Biochemist: The target is a DNA-binding helix-turn-helix domain-containing protein from Hyphomonas beringensis, possibly just one domain of it. Where does the binder sit?

Structural biologist: On a mostly helical, arginine-rich surface and its adjoining loops. The structures and binding effects we discuss are all computed, with none measured.

Biochemist: The target sequence is: MEAISPIPIKDESGELRALQDVERDILQYAIDFYDGHMSEVSRRLGIGRSTLYRKVREYDLDVRAEREAS

Every swap is in the binder, a 78-residue minibinder that starts as: NASKSKLSKKLKKLLKQDPDVVEFFMELLAKGKRKLAERFMEDLIQDEFPDFSPSDIKTLIKLAVKILLKKVKKKKKQ

Backbone model:
């Protein structure tokens, strides 16, 4: 069961978040949602596979697909 | 044998096309996360070669691990 619905574009003060912070959250959510199936993440988000793998390293995203959807 | 040689060539071409993917796999292998690396390799191979049998996919994964572990060991010696 998903614990969180949409990823916020605003911070607690009501200001817009930095774009890379929102991107990081979206990428992490997608990787978790698709169980680490990077080809599916790439297709669904419309980003290149090479770009996706590079950003995973850049943002130090959690790619362990051992967790059940919580 | 011609079947394994053909598979090996396809795999090497795939790995040359995606250096960011290769680096990611090598990082996982260097951390001892072989099973996790194999899951991502399977995803990549199935996407690139959707008509391959499960047996061919397993063969390609084993080859990829062998190739990349050799590269990981060379990188550590430097």
């Amino acid at each position: 069961m998903e614990a969180i619905s949409p990823i916020p574009i605003k911070d607690e003060s009501g200001e817009l978040r930095a774009l890379q912070d929102v991107e990081r959250d979206i990428l992490q959510y997608a990787i978790d949602f698709y169980d680490g199936h990077m080809s599916e993440v790439s297709r669904r988000l419309g980003i290149g596979r090479s770009t996706l793998y590079r950003k995973v390293r850049e943002y130090d995203l959690d790619v362990r697909a051992e967790r059940e959807a919580s | 044998n011609a079947s394994k040689s053909k598979l090996s060539k396809k795999l090497k071409k795939l790995l040359k096309q995606d250096p960011d993917v290769v680096e990611f796999f090598m990082e996982l292998l260097a951390k001892g996360k072989r099973k996790l690396a194999e899951r991502f390799m399977e995803d990549l191979i199935q996407d690139e070669f959707p008509d391959f049998s499960p047996s061919d996919i397993k063969t390609l994964i084993k080859l990829a691990v062998k190739i990349l572990l050799k590269k990981v060991k060379k990188k550590k010696k430097q």

Each variant is built on and compared with the best design so far, the template. Explain what R39F does to binding.

Structural biologist: It is predicted to enhance binding, so this becomes the template. In the binder's third helix, Arg39 rests against target Ala65. Phenylalanine keeps that contact and also reaches target Gly36 and His37. A neutral ring plausibly suits this loop better than a positive charge does.

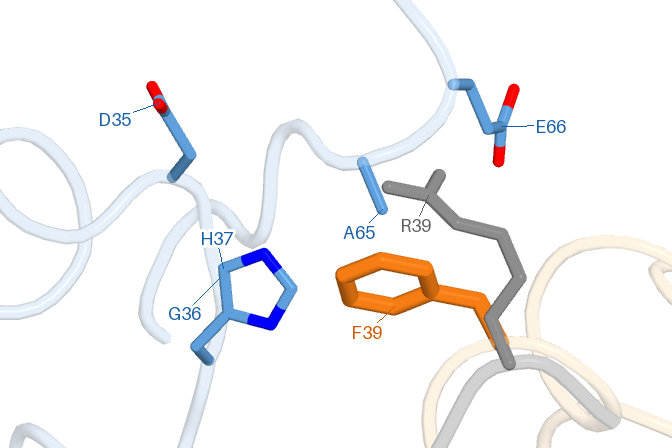
R39F, with the old side chain in gray, the new one in orange, and target residues including Gly36, His37 and Ala65 in blue. Each close-up shows one of several predicted models, with close polar atoms joined by dashes; the text follows the consensus of the predictions, so the two can differ.

Biochemist: E23I+F24K: keep or toss, binding-wise?

Structural biologist: Toss; predicted binding worsens greatly, and the binder cannot be placed reliably. In the template's second helix, Glu23 lies against target Arg57, while Phe24 nestles among target Tyr53, Val56, Arg57 and Val63. Lysine probably fits that greasy, positively edged patch poorly, but the effects of the two swaps cannot be separated.

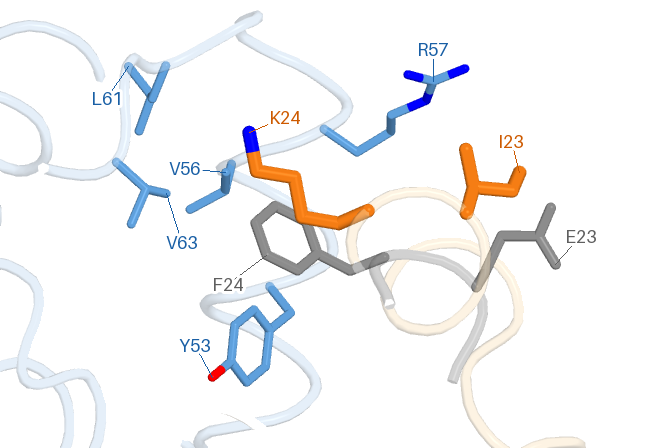
E23I+F24K, with target Tyr53, Val56, Arg57 and Val63.

Biochemist: Give me a call on L14Q: keep, cut, or indifferent?

Structural biologist: Indifferent; modelled binding is about flat, so the template stays. Leucine and glutamine alike only graze target Arg49 from the first helix. Binder Val21 and Glu48 settle against that arginine, and binder Phe25 against target Tyr53, without evident benefit.

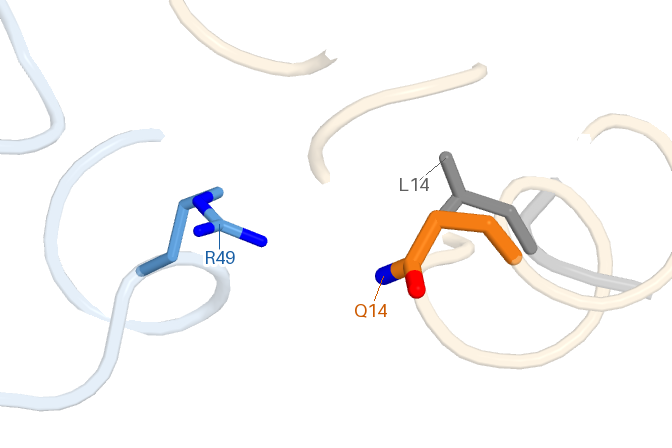
L14Q, with target Arg49.

Biochemist: What does L36K do to binding?

Structural biologist: It leaves predicted binding essentially unchanged and is not adopted. Leu36, in the binder's third helix, touches target Ala65, whereas lysine hydrogen-bonds to the backbone of target Val63. Binder Phe40 also loses contact with target Gly36, so gains and losses may cancel.

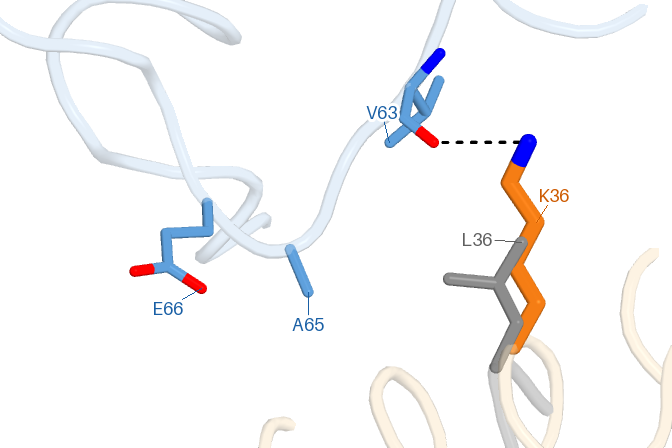
L36K, with target Val63, Ala65 and Glu66.

Biochemist: Keep or toss F24V?

Structural biologist: Either; computed binding is about the same, and the template retains Phe24. The binder shifts, so valine meets target Ser50, Tyr53 and Arg54, where the ring meets Tyr53, Val56, Arg57 and Val63. Binder Val21 and Phe25 gain packing, while binder Asp18 and Asp20 lose their salt bridges. Repositioning seems to compensate for the smaller side chain.

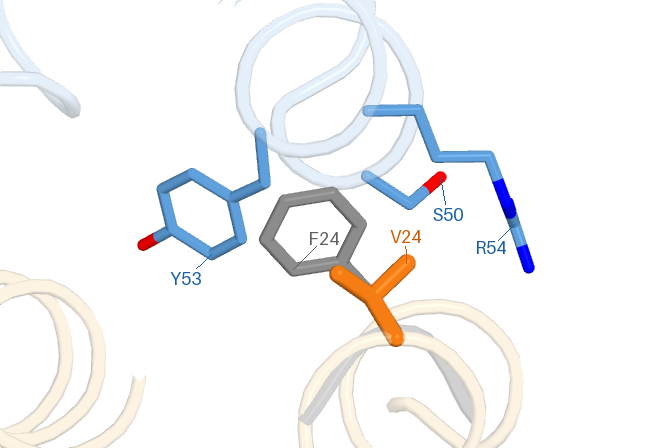
F24V, with the old binder laid onto the new pose beside target Ser50, Tyr53 and Arg54.

Biochemist: Your call on D18E+D20P: keep, cut, or indifferent?

Structural biologist: Keep; predicted binding improves, and both swaps enter the template. In the binder's loop, Glu18 preserves aspartate's salt bridge to target Arg49 and adds a hydrogen bond to target Ser50. Binder Pro20 simply rests on that serine, giving up aspartate's hydrogen bond to it and salt bridge to target Arg54. Glutamate's reach may help, or proline may steady the start of the second helix, but neither can take the credit alone.

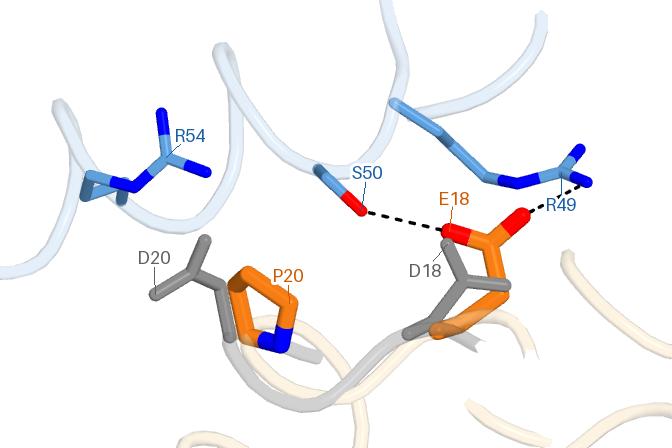
D18E+D20P, with target Arg49, Ser50 and Arg54.

Biochemist: Explain what L14F+F24Y does to binding.

Structural biologist: It is expected to impair binding, so neither swap stays. Binder Leu14 has no consistent partner here, whereas Phe14 presses on target Arg49. Binder Tyr24 keeps the ring's contacts with target Tyr53, Val56 and Arg57 but loses Val63. This variant alone cannot tell us whether the added bulk or the added hydroxyl is responsible.

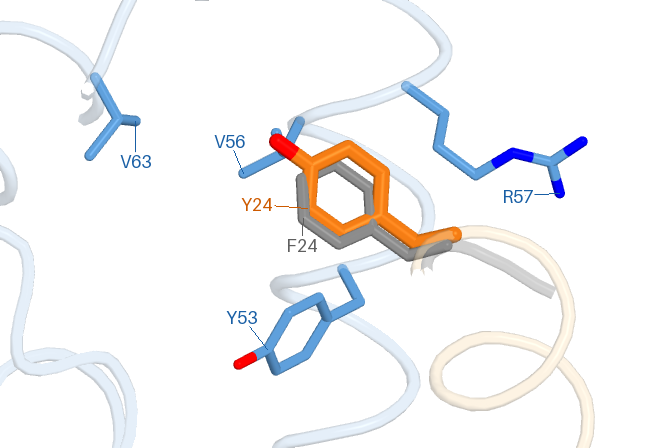
F24Y, with target Tyr53, Val56, Arg57 and Val63.

Biochemist: V21K: keep or toss?

Structural biologist: Toss; modelled binding is far worse, and no dependable arrangement of the complex emerges. Val21, in the binder's second helix, sits against target Tyr53. My inference is that a long, charged side chain is costly to bury there, especially near target Arg49.

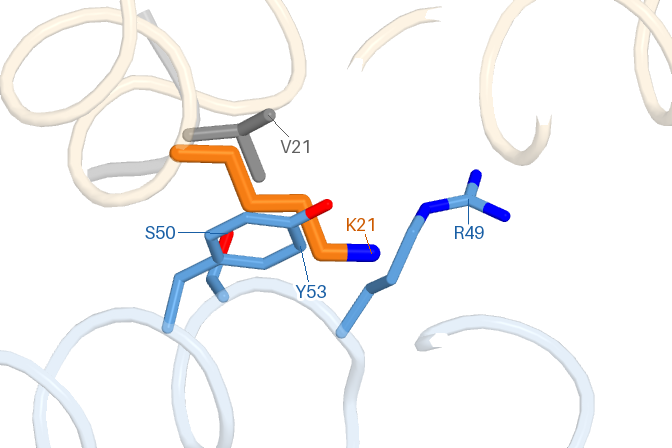
V21K, with the variant laid onto the earlier design's pose beside target Arg49, Ser50 and Tyr53.

Biochemist: Give me a call on L14F alone.

Structural biologist: Cut; predicted binding worsens. The ring again leans on target Arg49, where leucine makes no lasting contact. It may disturb an arginine that the binder's acidic residues already engage, something leucine and glutamine would avoid by hardly reaching it. This swap could account for the L14F+F24Y result, leaving tyrosine's own effect unknown.

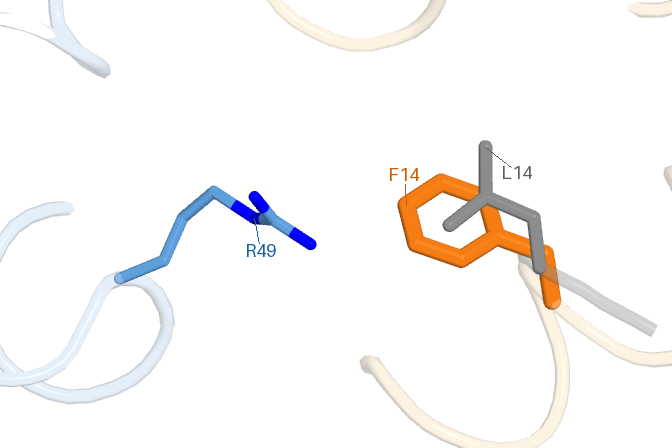
L14F, with target Arg49.

Biochemist: How does F39S affect binding?

Structural biologist: It impairs computed binding, so the template keeps Phe39. The ring covers target Gly36 and His37, while serine finds no regular partner. Binder Asp43 also loses its hydrogen bond to the backbone of target Met38. Together with R39F, this suggests that covering the loop matters.

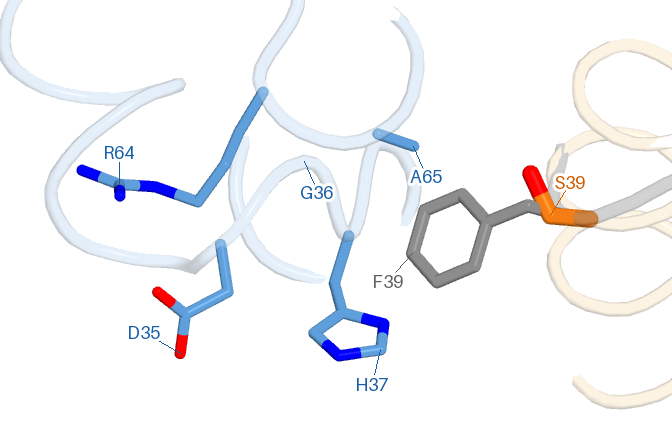
F39S, with target Gly36, His37, Arg64 and Ala65.

Biochemist: F40L: keep or toss, binding-wise?

Structural biologist: Keep; binding is predicted to improve, making this the template. Phe40, in the binder's third helix, touches target Met38 and Val63, and leucine retains only Val63. The contacts don't explain the gain, though a smaller hydrophobic side chain might fit with less strain.

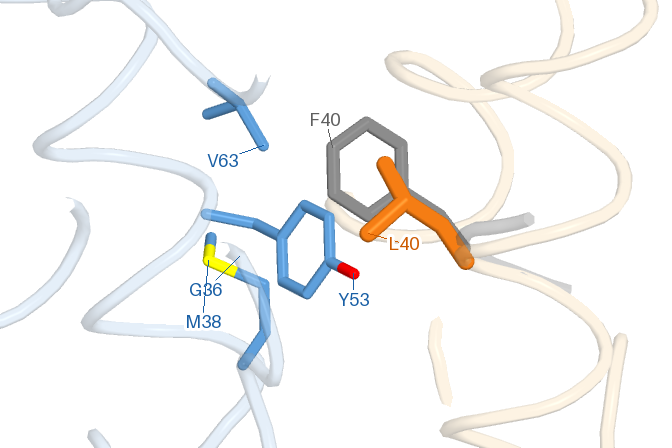
F40L, with target Gly36, Met38, Tyr53 and Val63.

Biochemist: K35M: keep, cut, or indifferent?

Structural biologist: Indifferent; expected binding is flat, and the template stands. Lys35, in the binder's third helix, just brushes target Ala69, and methionine makes no persistent contact. The position seems too peripheral for its charge to matter much.

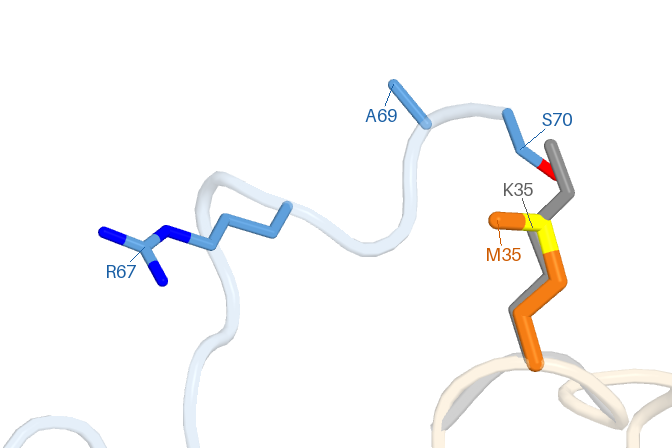
K35M, with target Arg67, Ala69 and Ser70.

Biochemist: Explain what L14F+L36K does.

Structural biologist: It weakens predicted binding and is dropped. Both leucines only skim the target, whereas phenylalanine lies on target Arg49 and lysine hydrogen-bonds to the backbone of target Val63. Meanwhile, binder Phe39 loses target Gly36 and His37, and binder Asp43 loses its packing against target Ser39. The single swaps point to L14F as the likelier cause, although they come from earlier templates.

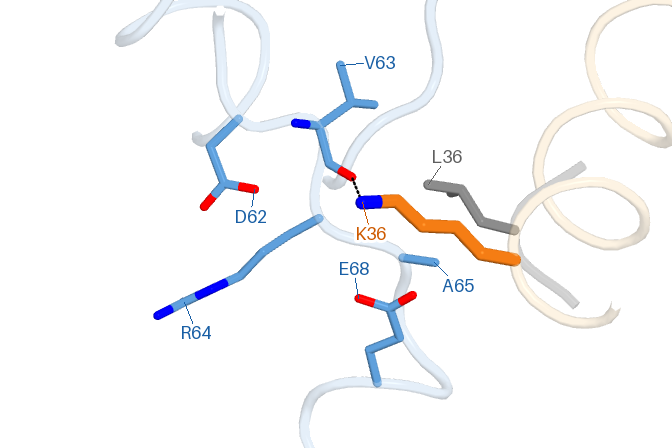
L36K, with target Val63, Arg64 and Ala65.

Biochemist: Would you keep or toss F25M?

Structural biologist: Either; modelled binding is largely unaffected, so the template retains Phe25. Its ring reaches target Tyr53 from the second helix, while methionine scarcely does. That contact appears dispensable, at least with another hydrophobic residue in place.

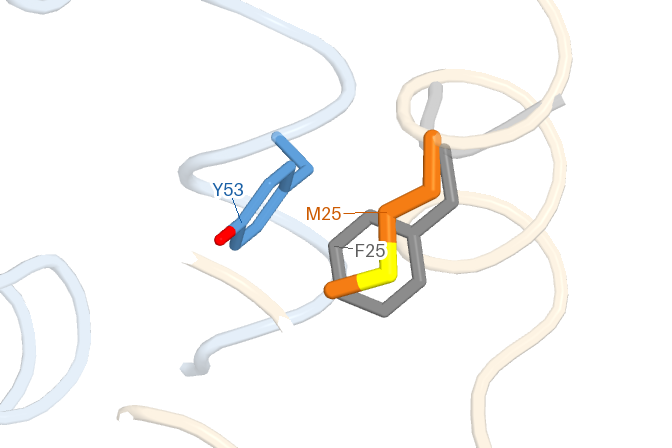
F25M, with target Tyr53.

Biochemist: What is your call on E18H?

Structural biologist: Indifferent; predicted binding is about level, and binder Glu18 stays. Histidine gives up the salt bridge to target Arg49 and the hydrogen bond to target Ser50, merely grazing both. Binder Asp43 picks up a bridge to that arginine as binder Glu48 loses its own, so the acidic residues may cover for one another.

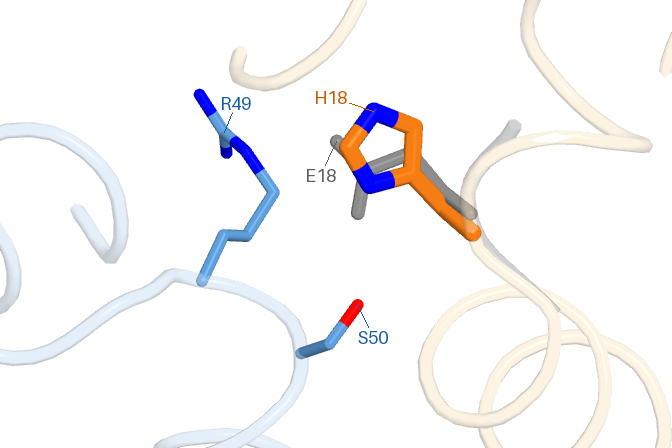
E18H, with target Arg49 and Ser50.

Biochemist: What does E48K do to binding?

Structural biologist: It leaves computed binding much the same and is not carried forward. Glu48, in the binder's third helix, forms a salt bridge with target Arg49, while lysine has no settled contact. The charge reversal is perhaps tolerated because lysine can point away.

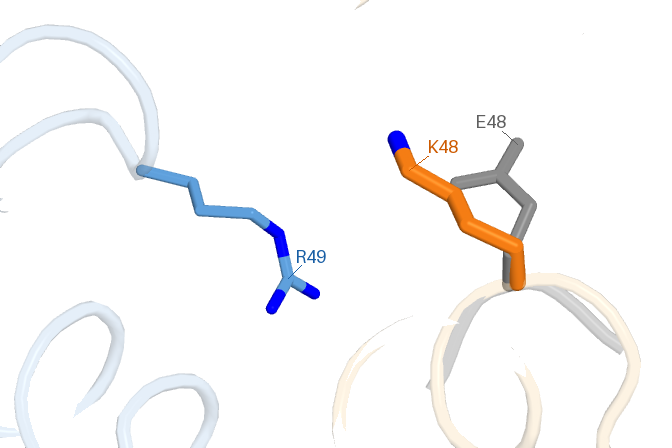
E48K, with target Arg49.

Biochemist: L44K: keep or toss?

Structural biologist: Toss; predicted binding worsens. Leu44, in the same binder helix, lies against target Arg49, and lysine brings a positive charge close to that arginine. Binder Glu18 also loses its hydrogen bond to target Ser50. Repulsion in place of nonpolar packing is the likely explanation.

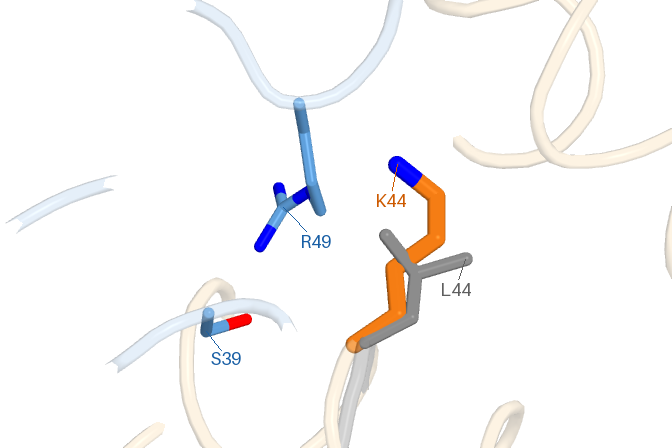
L44K, with target Ser39 and Arg49.

Biochemist: Give me a call on P20E: keep, cut, or indifferent?

Structural biologist: Indifferent; modelled binding is roughly flat, so binder Pro20 remains. Glutamate touches target Ser50 and Arg54 as proline does, and adds a salt bridge to target Arg57. Binder Glu18 loses its hydrogen bond to the serine, possibly offsetting that. Proline itself does not look essential.

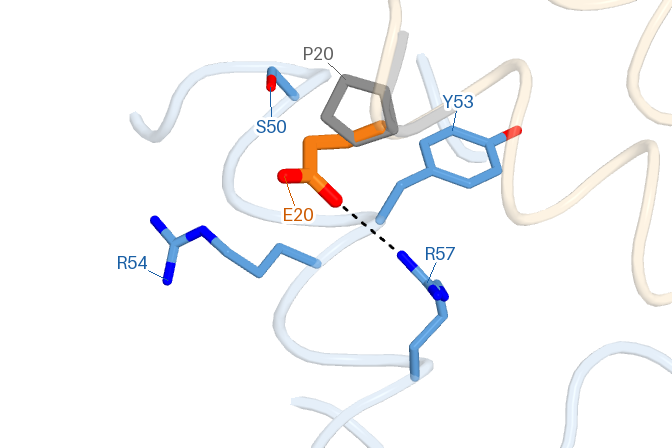
P20E, with target Ser50, Arg54 and Arg57.

Biochemist: Explain what E18F does to binding.

Structural biologist: It leaves predicted binding about unchanged, and the template stays. Phenylalanine trades the salt bridge to target Arg49 and the hydrogen bond to target Ser50 for packing against the arginine. Aromatic rings can pair favorably with arginine, which may compensate here, though the histidine result suggests this loop position is simply tolerant.

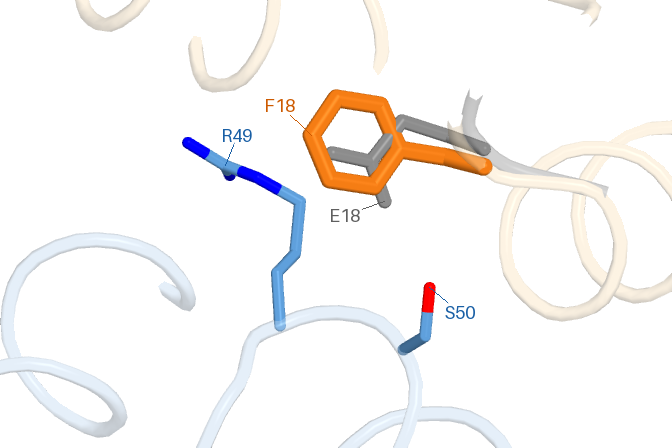
E18F, with target Arg49 and Ser50.

Biochemist: Which design comes out best overall?

Structural biologist: The one carrying D18E+D20P+R39F+F40L. It is predicted to bind far better than the starting design, with a confidently modelled interface. Its sequence is: NASKSKLSKKLKKLLKQEPPVVEFFMELLAKGKRKLAEFLMEDLIQDEFPDFSPSDIKTLIKLAVKILLKKVKKKKKQ

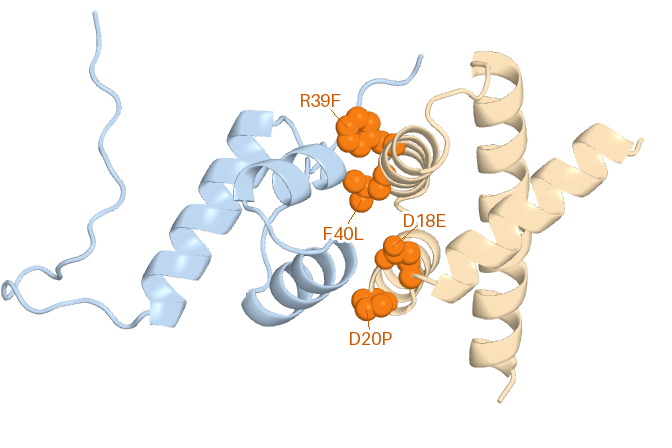
The whole final complex, with the target in pale blue, the binder in pale orange, and side chains that differ from the start as orange spheres.

Biochemist: So what does this target want from a binder?

Structural biologist: The predictions favor hydrophobic packing bordered by acidic residues. On the binder's second helix, Val21, Phe24 and Phe25 gather around target Tyr53, with valine tolerated at 24 and methionine at 25. On its third helix, they favor phenylalanine at 39 over target Gly36 and His37, leucine at 40 against target Val63, and leucine at 44 against target Arg49.

Around that core, binder Asp43 hydrogen-bonds to target Ser39, binder Asp47 pairs with target Arg43 and Arg49, and binder Glu27 pairs with target Arg57, though no swap tests those positions. Binder Glu18 and Pro20 are favored together over the original aspartates, yet each tolerates replacement, as does binder Glu48.

The predictions argue against lysine at binder positions 21 and 44, and probably 24, against serine or arginine at 39, and against phenylalanine at 14, even though it adds a contact.